The target is holo-[acyl-carrier-protein] synthase from Dehalococcoides mccartyi, an enzyme that attaches the phosphopantetheine arm to acyl carrier protein. The site is a largely helical surface, bordered by a strand and a loop, where basic side chains lie among aromatic and aliphatic ones. The binder is a nanobody of 116 residues, numbered sequentially along its chain and not by an antibody scheme. All structures and outcomes here are computed, with binding judged from modelled interfaces and never measured.

Target sequence: MLYTGTDIIEIRRIKAAQARWGKRFLNRIFTPAELSLCKDRLPSLAARFAAKEAVIKALSLPKNQSYSEIETLNLPDGQPSVNLYGQALAKAITLGIKQISVSLSHCREYAIAMVVAQD

Starting nanobody sequence: EVKLVESGGGLVQPGGSLRLSCAASGSISDFFVVGWYRQTPGKQRDLVADIIGEDDIDYGDSVKGRFTISRDNTKNTVYLQMNSLKPEDTAVYYCYGYLGLVLLYWGQGTQVTVSS

In silico complex, binder last:
Amino acid sequence: MLYTGTDIIEIRRIKAAQARWGKRFLNRIFTPAELSLCKDRLPSLAARFAAKEAVIKALSLPKNQSYSEIETLNLPDGQPSVNLYGQALAKAITLGIKQISVSLSHCREYAIAMVVAQD
Amino acid sequence: EVKLVESGGGLVQPGGSLRLSCAASGSISDFFVVGWYRQTPGKQRDLVADIIGEDDIDYGDSVKGRFTISRDNTKNTVYLQMNSLKPEDTAVYYCYGYLGLVLLYWGQGTQVTVSS
């Protein structure tokens, strides 16, 4: 069975959240590894925020799901890869998920993520 | 749908105390941030206090040390304890919350008036 999720976000919303709450926002939403990977590049951060939302939709996670339990890093070839922890991981195990695939894209104003999970 | 309703405003003497409450119709644990802003007529809106998550708290400079924000998830309520009130604290106090960085909710506001 395939489980799908997608999310699109205005990059300016990530910029505004960073401007308003700074590291309080960044450390709540992103893992240390995601912050190290993305640095201050807003499109990269926005795409990974969209990936967290896309995974939440694909696995039917609750609205209060911890965002740091859904992490998108890069494989050595540069392809994005999703890691799950905590309650997100527990849900994937319950659903029998064996593989999660993610694709990221952006333009000047928007970032998008698409997730396919397979049991 | 989420709705925020403030209460506890009123008239108080300088040096007095008030406790504001903000009741949410949904779960406040779903919010990225909850908190309080205040506004006097014709002036810009000022941060009073907010909480990100469970315990990441910030205060506006003019209220630091006098005001305490807290939350009770079992009652879906955010509190603002205001001590040592001054005339310059006179304002409409708004509860606010952000769900998913997209959905901004505001309460209707509650008037706090500090005068002798």

In the starting model, CDR1 places Phe32 against the target's Trp21, Phe25, Arg28 and Ile29, with Val33 also on Trp21. In CDR2, Asp50, Asp56 and Asp58 form salt bridges with the target's Arg24, while Ile52 lies against Trp21, Arg24 and Arg28. CDR3 brings Tyr98 to Trp21, Leu101 to Ala17, Phe25 and Phe49, and Val102 to Arg13. Mutations are always in the nanobody, and each variant is compared with the working design, the best one up to that point.

The first variant changes Val33 to Arg in CDR1, and it ranks far worse. Valine rests against the target's Trp21, whereas with arginine the nanobody cannot be placed reliably. A long, positive side chain probably fits poorly in a space suited to valine, especially with the target's Arg20 and Arg24 nearby. The starting sequence remains the working design.

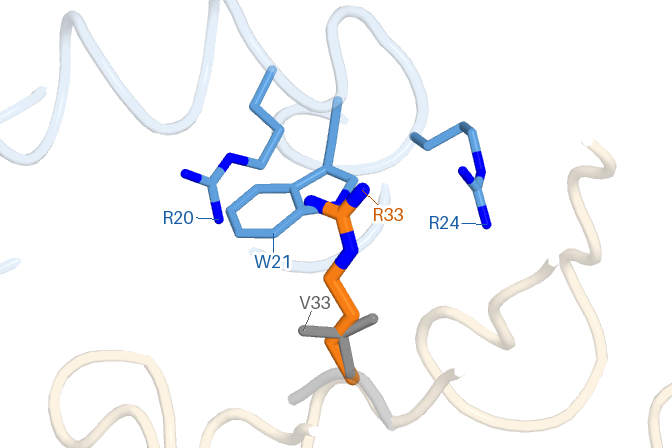
Val33 to Arg, laid onto the earlier pose near the target's Arg20, Trp21 and Arg24, with the old side chain gray, the new one orange and target residues blue. The close-ups each come from a single predicted structure, whose polar contacts are dashed; only those that persist from model to model count as bonds in the text.

Leu104 to Asp, in CDR3, is predicted to be helpful. The leucine has no lasting contact with the target, but aspartate forms a salt bridge with Arg20, and the nanobody's Tyr96 gains a hydrogen bond to the same arginine. The likely benefit is that an idle hydrophobic residue becomes a partner for a positive charge. Asp104 enters the working design.

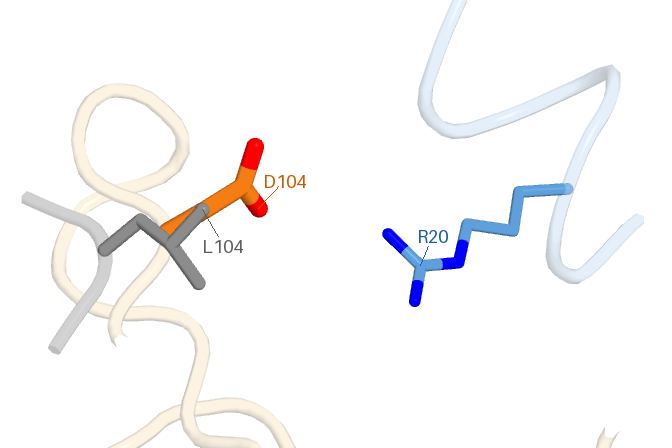
Leu104 to Asp, shown with the target's Arg20.

Asp56 to Glu in CDR2, together with Tyr96 to Ile in CDR3, is strongly disfavored by the calculation. Asp56 holds the target's Arg24 through a salt bridge and a backbone hydrogen bond, while Tyr96 hydrogen-bonds to Arg20 and lies against Trp21. The variant has no dependable binding geometry. Glutamate keeps the charge but extends its reach, and isoleucine cannot hydrogen-bond through its side chain. Either could be responsible, and neither is kept.

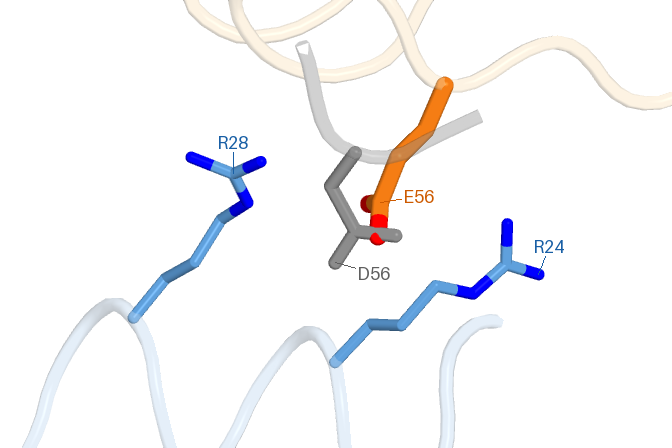
Asp56 to Glu, shown with the target's Arg24 and Arg28.

The next variant combines Phe32 to Ser in CDR1 with Ile57 to Gln in CDR2, and ranks much worse. Phenylalanine covers the target's Phe25, Arg28 and Ile29, while serine only grazes Phe25. Position 57 is marginal to Arg24 with either residue. Lost hydrophobic cover at position 32 is therefore the more plausible cause, and a new contact between the nanobody's Leu101 and the target's Ile9 does not make up the difference. Both mutations are dropped.

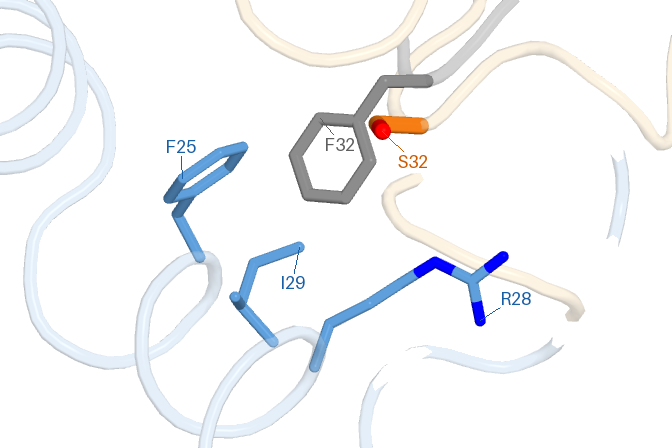
Phe32 to Ser, shown with the target's Phe25, Arg28 and Ile29.

Changing Asp50 to Gly in CDR2 and Tyr98 to Glu in CDR3 is predicted to be very harmful. In the working design, Asp50 hydrogen-bonds to the target's Trp21 and pairs with Arg24, and the Tyr98 ring leans on Trp21. Without them, the modelled complex is too uncertain to interpret. The pair removes both polar and nonpolar partners of the tryptophan, which could explain the loss without showing which matters more. The working design stays as it is.

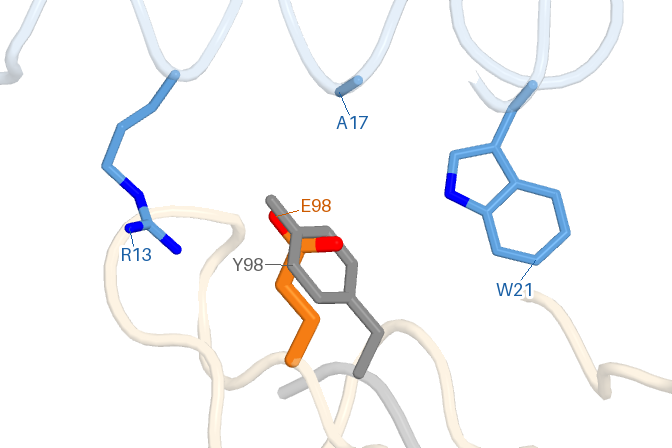
Tyr98 to Glu, shown with the target's Arg13, Ala17 and Trp21.

Leu103 to Gly, in CDR3, is predicted to be harmless, ranking about level with the working design. Neither residue makes a steady contact with the target. Elsewhere, the nanobody's Phe32 trades the target's Arg28 for Phe49 and Tyr67, and Leu101 reaches Ile9, with no net benefit. The leucine side chain appears dispensable, but the mutation is not adopted here.

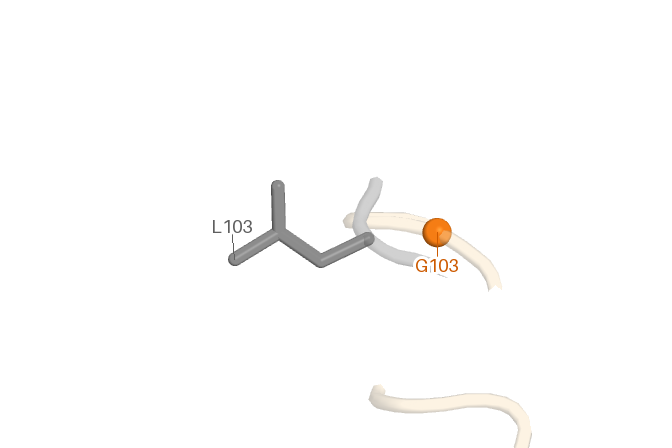
Leu103 to Gly, with no target residue close enough to be drawn.

With Val33 to Met and Asp56 to Glu together, the design ranks far worse. Valine's contact with the target's Trp21 and aspartate's hold on Arg24 give way to a complex with no reliable arrangement. Both replacements preserve the general chemistry while lengthening the side chain, which suggests that this region has little room to spare. The mutations cannot be judged separately, and both are discarded.

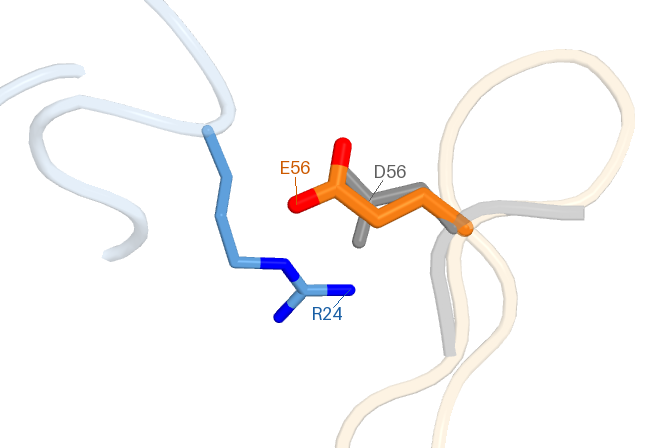
Asp56 to Glu, laid onto the earlier design's pose and shown with the target's Arg24.

Tyr96 to His, paired with a return of Asp104 to Leu, is heavily disfavored. Tyr96 and Asp104 both engage the target's Arg20, and the variant yields no trustworthy placement. The starting design has a defined interface with Leu104, so histidine probably contributes to the damage, perhaps because it is a poorer partner for arginine. The working design keeps Tyr96 and Asp104.

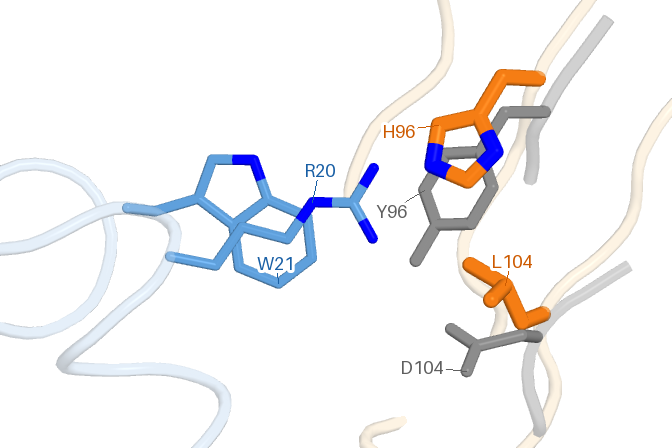
Tyr96 to His and Asp104 to Leu, shown with the target's Arg20 and Trp21.

Gly100 to Ile and Val102 to Arg, both in CDR3, are favored by the calculation. Where glycine has no steady contact, isoleucine nestles against the target's Phe25, Ile29, Phe49 and Tyr67. Val102 only brushes Arg13, whereas arginine makes a backbone hydrogen bond to it and a salt bridge with Asp7. The nanobody's Leu101 also gains contact with Ile9, Arg13 and Ile14, while Ile52 loses Arg28. Filling a hydrophobic patch and pairing an acidic residue could each help, and both mutations are carried forward.

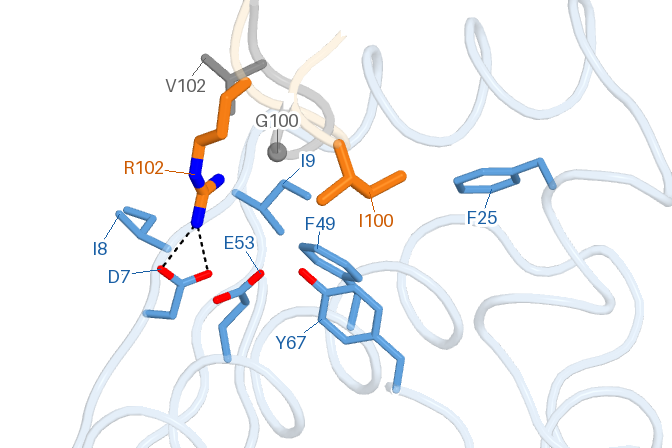
Gly100 to Ile and Val102 to Arg, shown with target residues including Asp7, Phe25, Phe49 and Tyr67.

Phe32 to Leu with Leu101 to Lys ranks far better. Leucine at position 32 retains the contacts with the target's Phe25, Arg28 and Ile29. At position 101, leucine's broad hydrophobic contact gives way to a lysine that still lies along Ile9, forms a salt bridge with Asp7, hydrogen-bonds to the backbone of Ile8 and makes a backbone hydrogen bond to Arg13.

Around these changes, the nanobody's Arg102 gives up its bonds to Asp7 and Arg13, Ile100 gains a backbone hydrogen bond to Arg13, and Ile52 regains Arg28. Lysine seems well suited to crossing a nonpolar surface and delivering a charge to the strand beyond, although its share of the gain is not isolated. Both mutations join the working design.

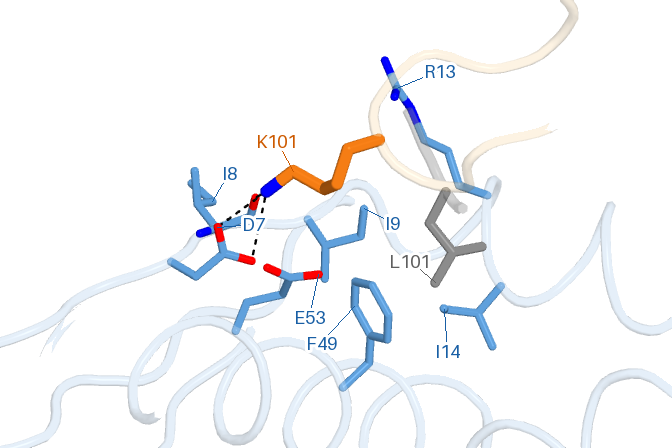
Leu101 to Lys, shown with target residues including Asp7, Ile8, Ile9 and Arg13.

Tyr96 to Asp, combined with Leu103 to Gly, is predicted to be helpful. Aspartate replaces the tyrosine's hydrogen bond to the target's Arg20 with a salt bridge, giving up the ring's contact with Trp21. Leu103, which by now rests on Arg13, becomes a glycine that scarcely reaches it. The nanobody's Leu32 also loses Arg28, and Ile100 loses its hydrogen bond to Arg13. Because Gly103 alone was neutral in an earlier design, charge pairing at position 96 is the likelier source of the gain. Both are retained.

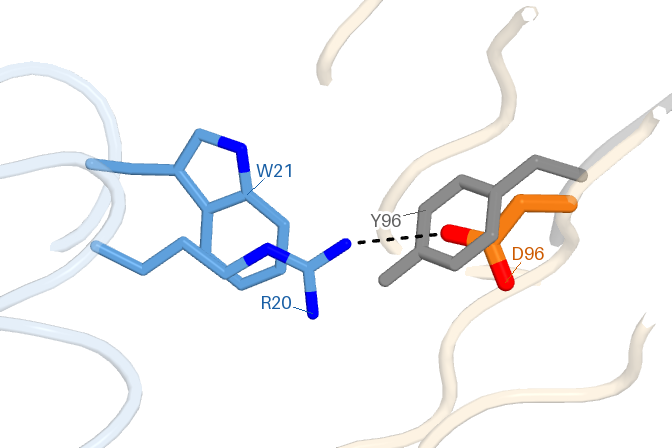
Tyr96 to Asp, shown with the target's Arg20 and Trp21.

Restoring Leu32 to Phe while changing Asp104 to Glu ranks worse. Phenylalanine adds the target's Trp21 and Arg28 to the contacts with Phe25 and Ile29, and glutamate preserves the salt bridge with Arg20. The nanobody's Tyr98 gains a hydrogen bond to the backbone of Arg13, while Asp30 leaves Lys63. These contacts do not readily explain the decline, and the variant is set aside.

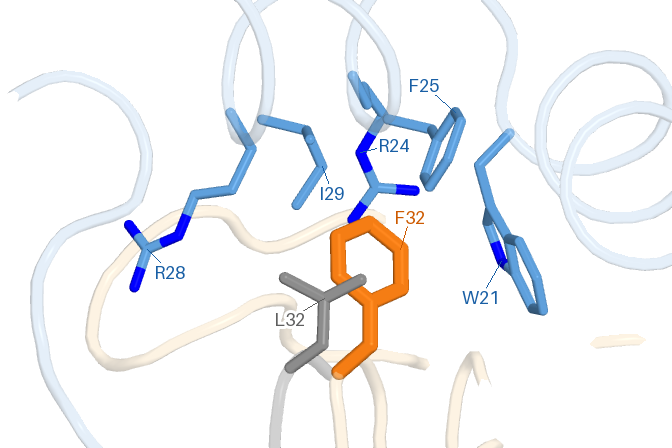
Leu32 to Phe, shown with the target's Trp21, Arg24, Phe25, Arg28 and Ile29.

The calculation disfavors Ser29 to Gly with Leu32 to Ala, both in CDR1. Serine's faint contact with the target's Asn64 disappears, as does leucine's contact with Phe25 and Ile29, though the nanobody's Tyr98 picks up Ala17. Alanine, like serine before it, is probably too short at position 32 to cover the hydrophobic patch. Neither mutation is kept.

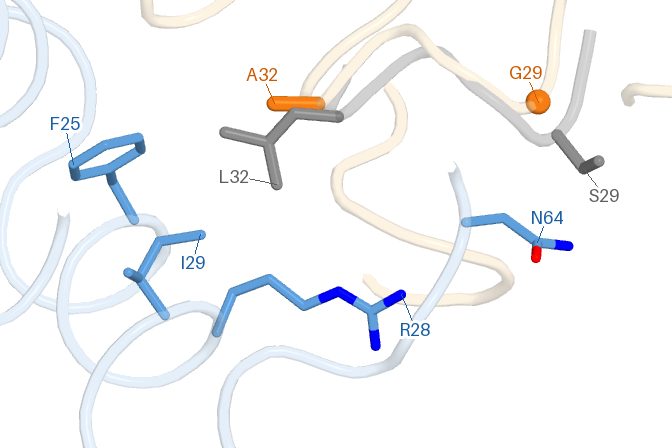
Leu32 to Ala and Ser29 to Gly, shown with the target's Phe25, Arg28, Ile29 and Asn64.

Gly53 to Ser in CDR2, alongside Arg102 to Tyr in CDR3, is predicted to be harmful. Position 53 loses its slight contact with the target's Arg28, and position 102 stays at the edge of Arg13. More tellingly, the nanobody's Ile52 loses Trp21 and Asp56 loses its backbone hydrogen bond to Arg24. Replacing glycine may disturb the shape of CDR2, although an effect of the tyrosine cannot be excluded. The working design is unchanged.

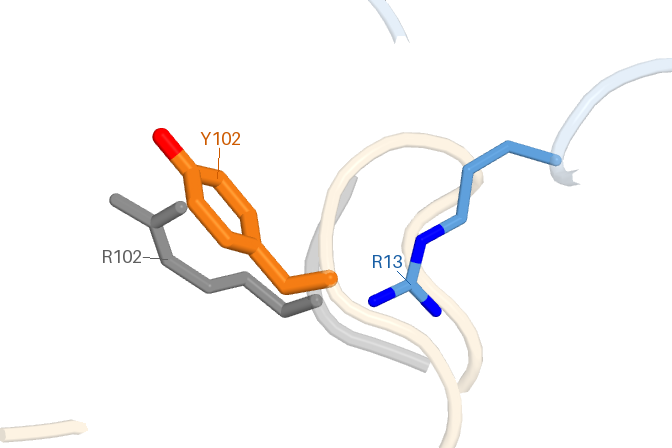
Arg102 to Tyr, shown with the target's Arg13.

On its own, Ile100 to Gln ranks worse. Isoleucine contacts the target's Phe25, Ile29 and Phe49. Glutamine keeps the two phenylalanines and adds a hydrogen bond to the backbone of Arg13, but loses Ile29. The new bond apparently does not repay the cost of putting a polar amide in a hydrophobic patch, so Ile100 stays.

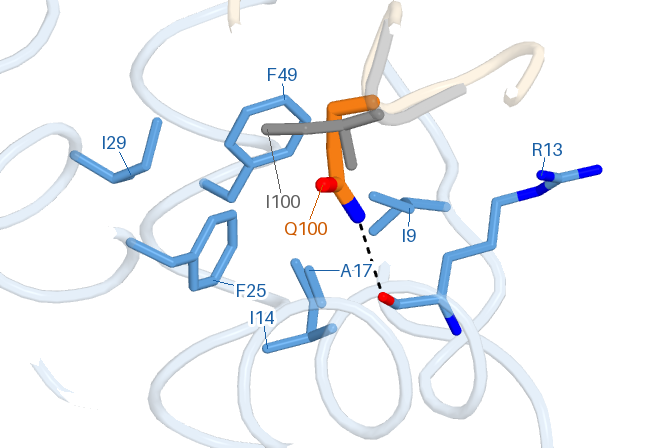
Ile100 to Gln, shown with target residues including Arg13, Phe25, Ile29 and Phe49.

Arg102 to Ser leaves the ranking essentially unchanged. Both residues only skim the target's Arg13. With the nanobody's Lys101 now paired to Asp7, the arginine seems to contribute little, but serine offers no advantage and Arg102 remains.

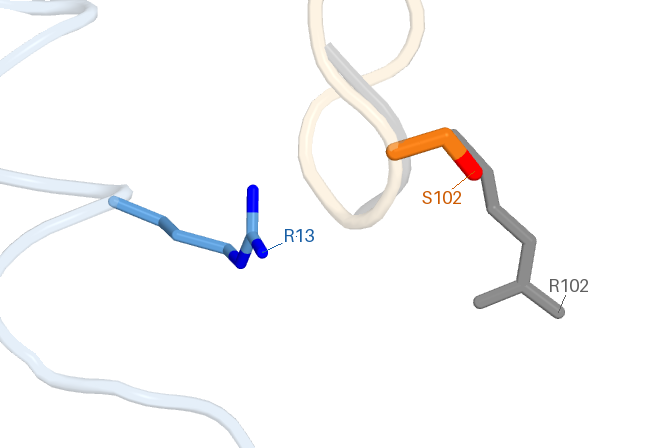
Arg102 to Ser, shown with the target's Arg13.

Tyr98 to Asp with Asp104 to Phe is predicted to be severely harmful. Tyr98 lies against the target's Trp21 and Asp104 pairs with Arg20, and the variant settles into no credible complex. The mutations put a charge where a ring made contact and a ring where a charge did, so either mismatch could account for the result. Both are rejected.

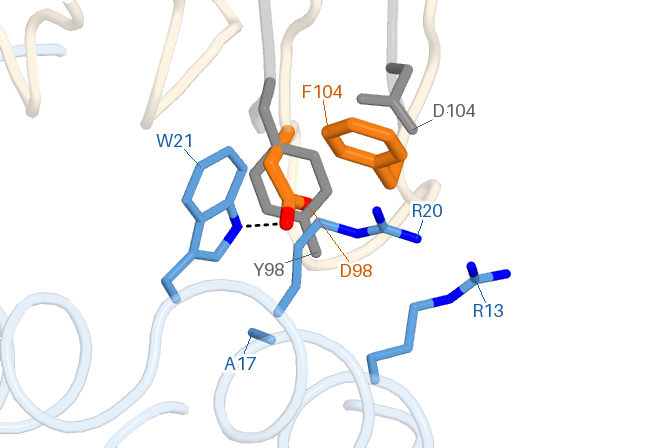
Tyr98 to Asp and Asp104 to Phe, shown with the target's Arg13, Ala17, Arg20 and Trp21.

The best design overall carries Phe32 to Leu, Tyr96 to Asp, Gly100 to Ile, Leu101 to Lys, Val102 to Arg, Leu103 to Gly and Leu104 to Asp. It ranks far better than the start, and its interface is predicted with confidence.

Final nanobody sequence: EVKLVESGGGLVQPGGSLRLSCAASGSISDFLVVGWYRQTPGKQRDLVADIIGEDDIDYGDSVKGRFTISRDNTKNTVYLQMNSLKPEDTAVYYCDGYLIKRGDYWGQGTQVTVSS

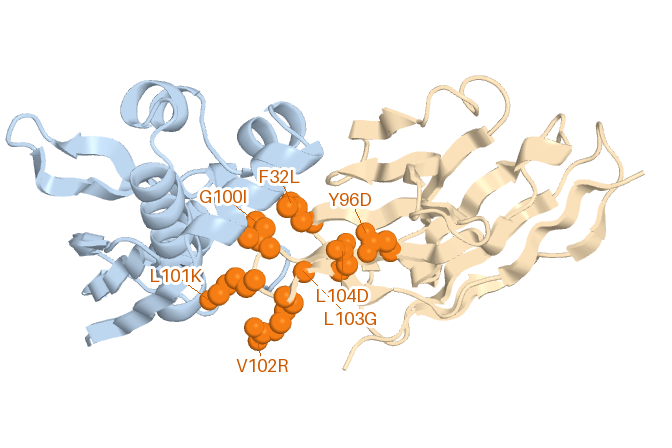
The whole final complex, with the target pale blue, the nanobody pale orange and the side chains that differ from the start as orange spheres.

The predictions favor a binder that meets this target's arginines with acidic residues and covers its hydrophobic patch. The target's Arg20 pairs with Asp96 and Asp104, supported by a hydrogen bond from the framework's Tyr37, and Arg24 pairs with Asp50, Asp56 and Asp58. Its Trp21 is held by Val33, Ile52, Tyr98 and a hydrogen bond from Asp50. The patch formed by Phe25, Ile29 and Phe49 suits substantial nonpolar side chains such as Leu32 and Ile100. The target's Asp7 and the backbone of Ile8 suit a long, basic residue, here Lys101, although it sits near the like charge of the target's Lys57. Positions 102 and 103 appear more forgiving.

The calculations argue against a longer side chain at position 33 and a polar one at 100. With less certainty, because these mutations came in pairs, they also discourage small residues at 32, acids at 98, lengthening Asp56, replacing Gly53 and removing the partners of the target's Arg20 or Arg24.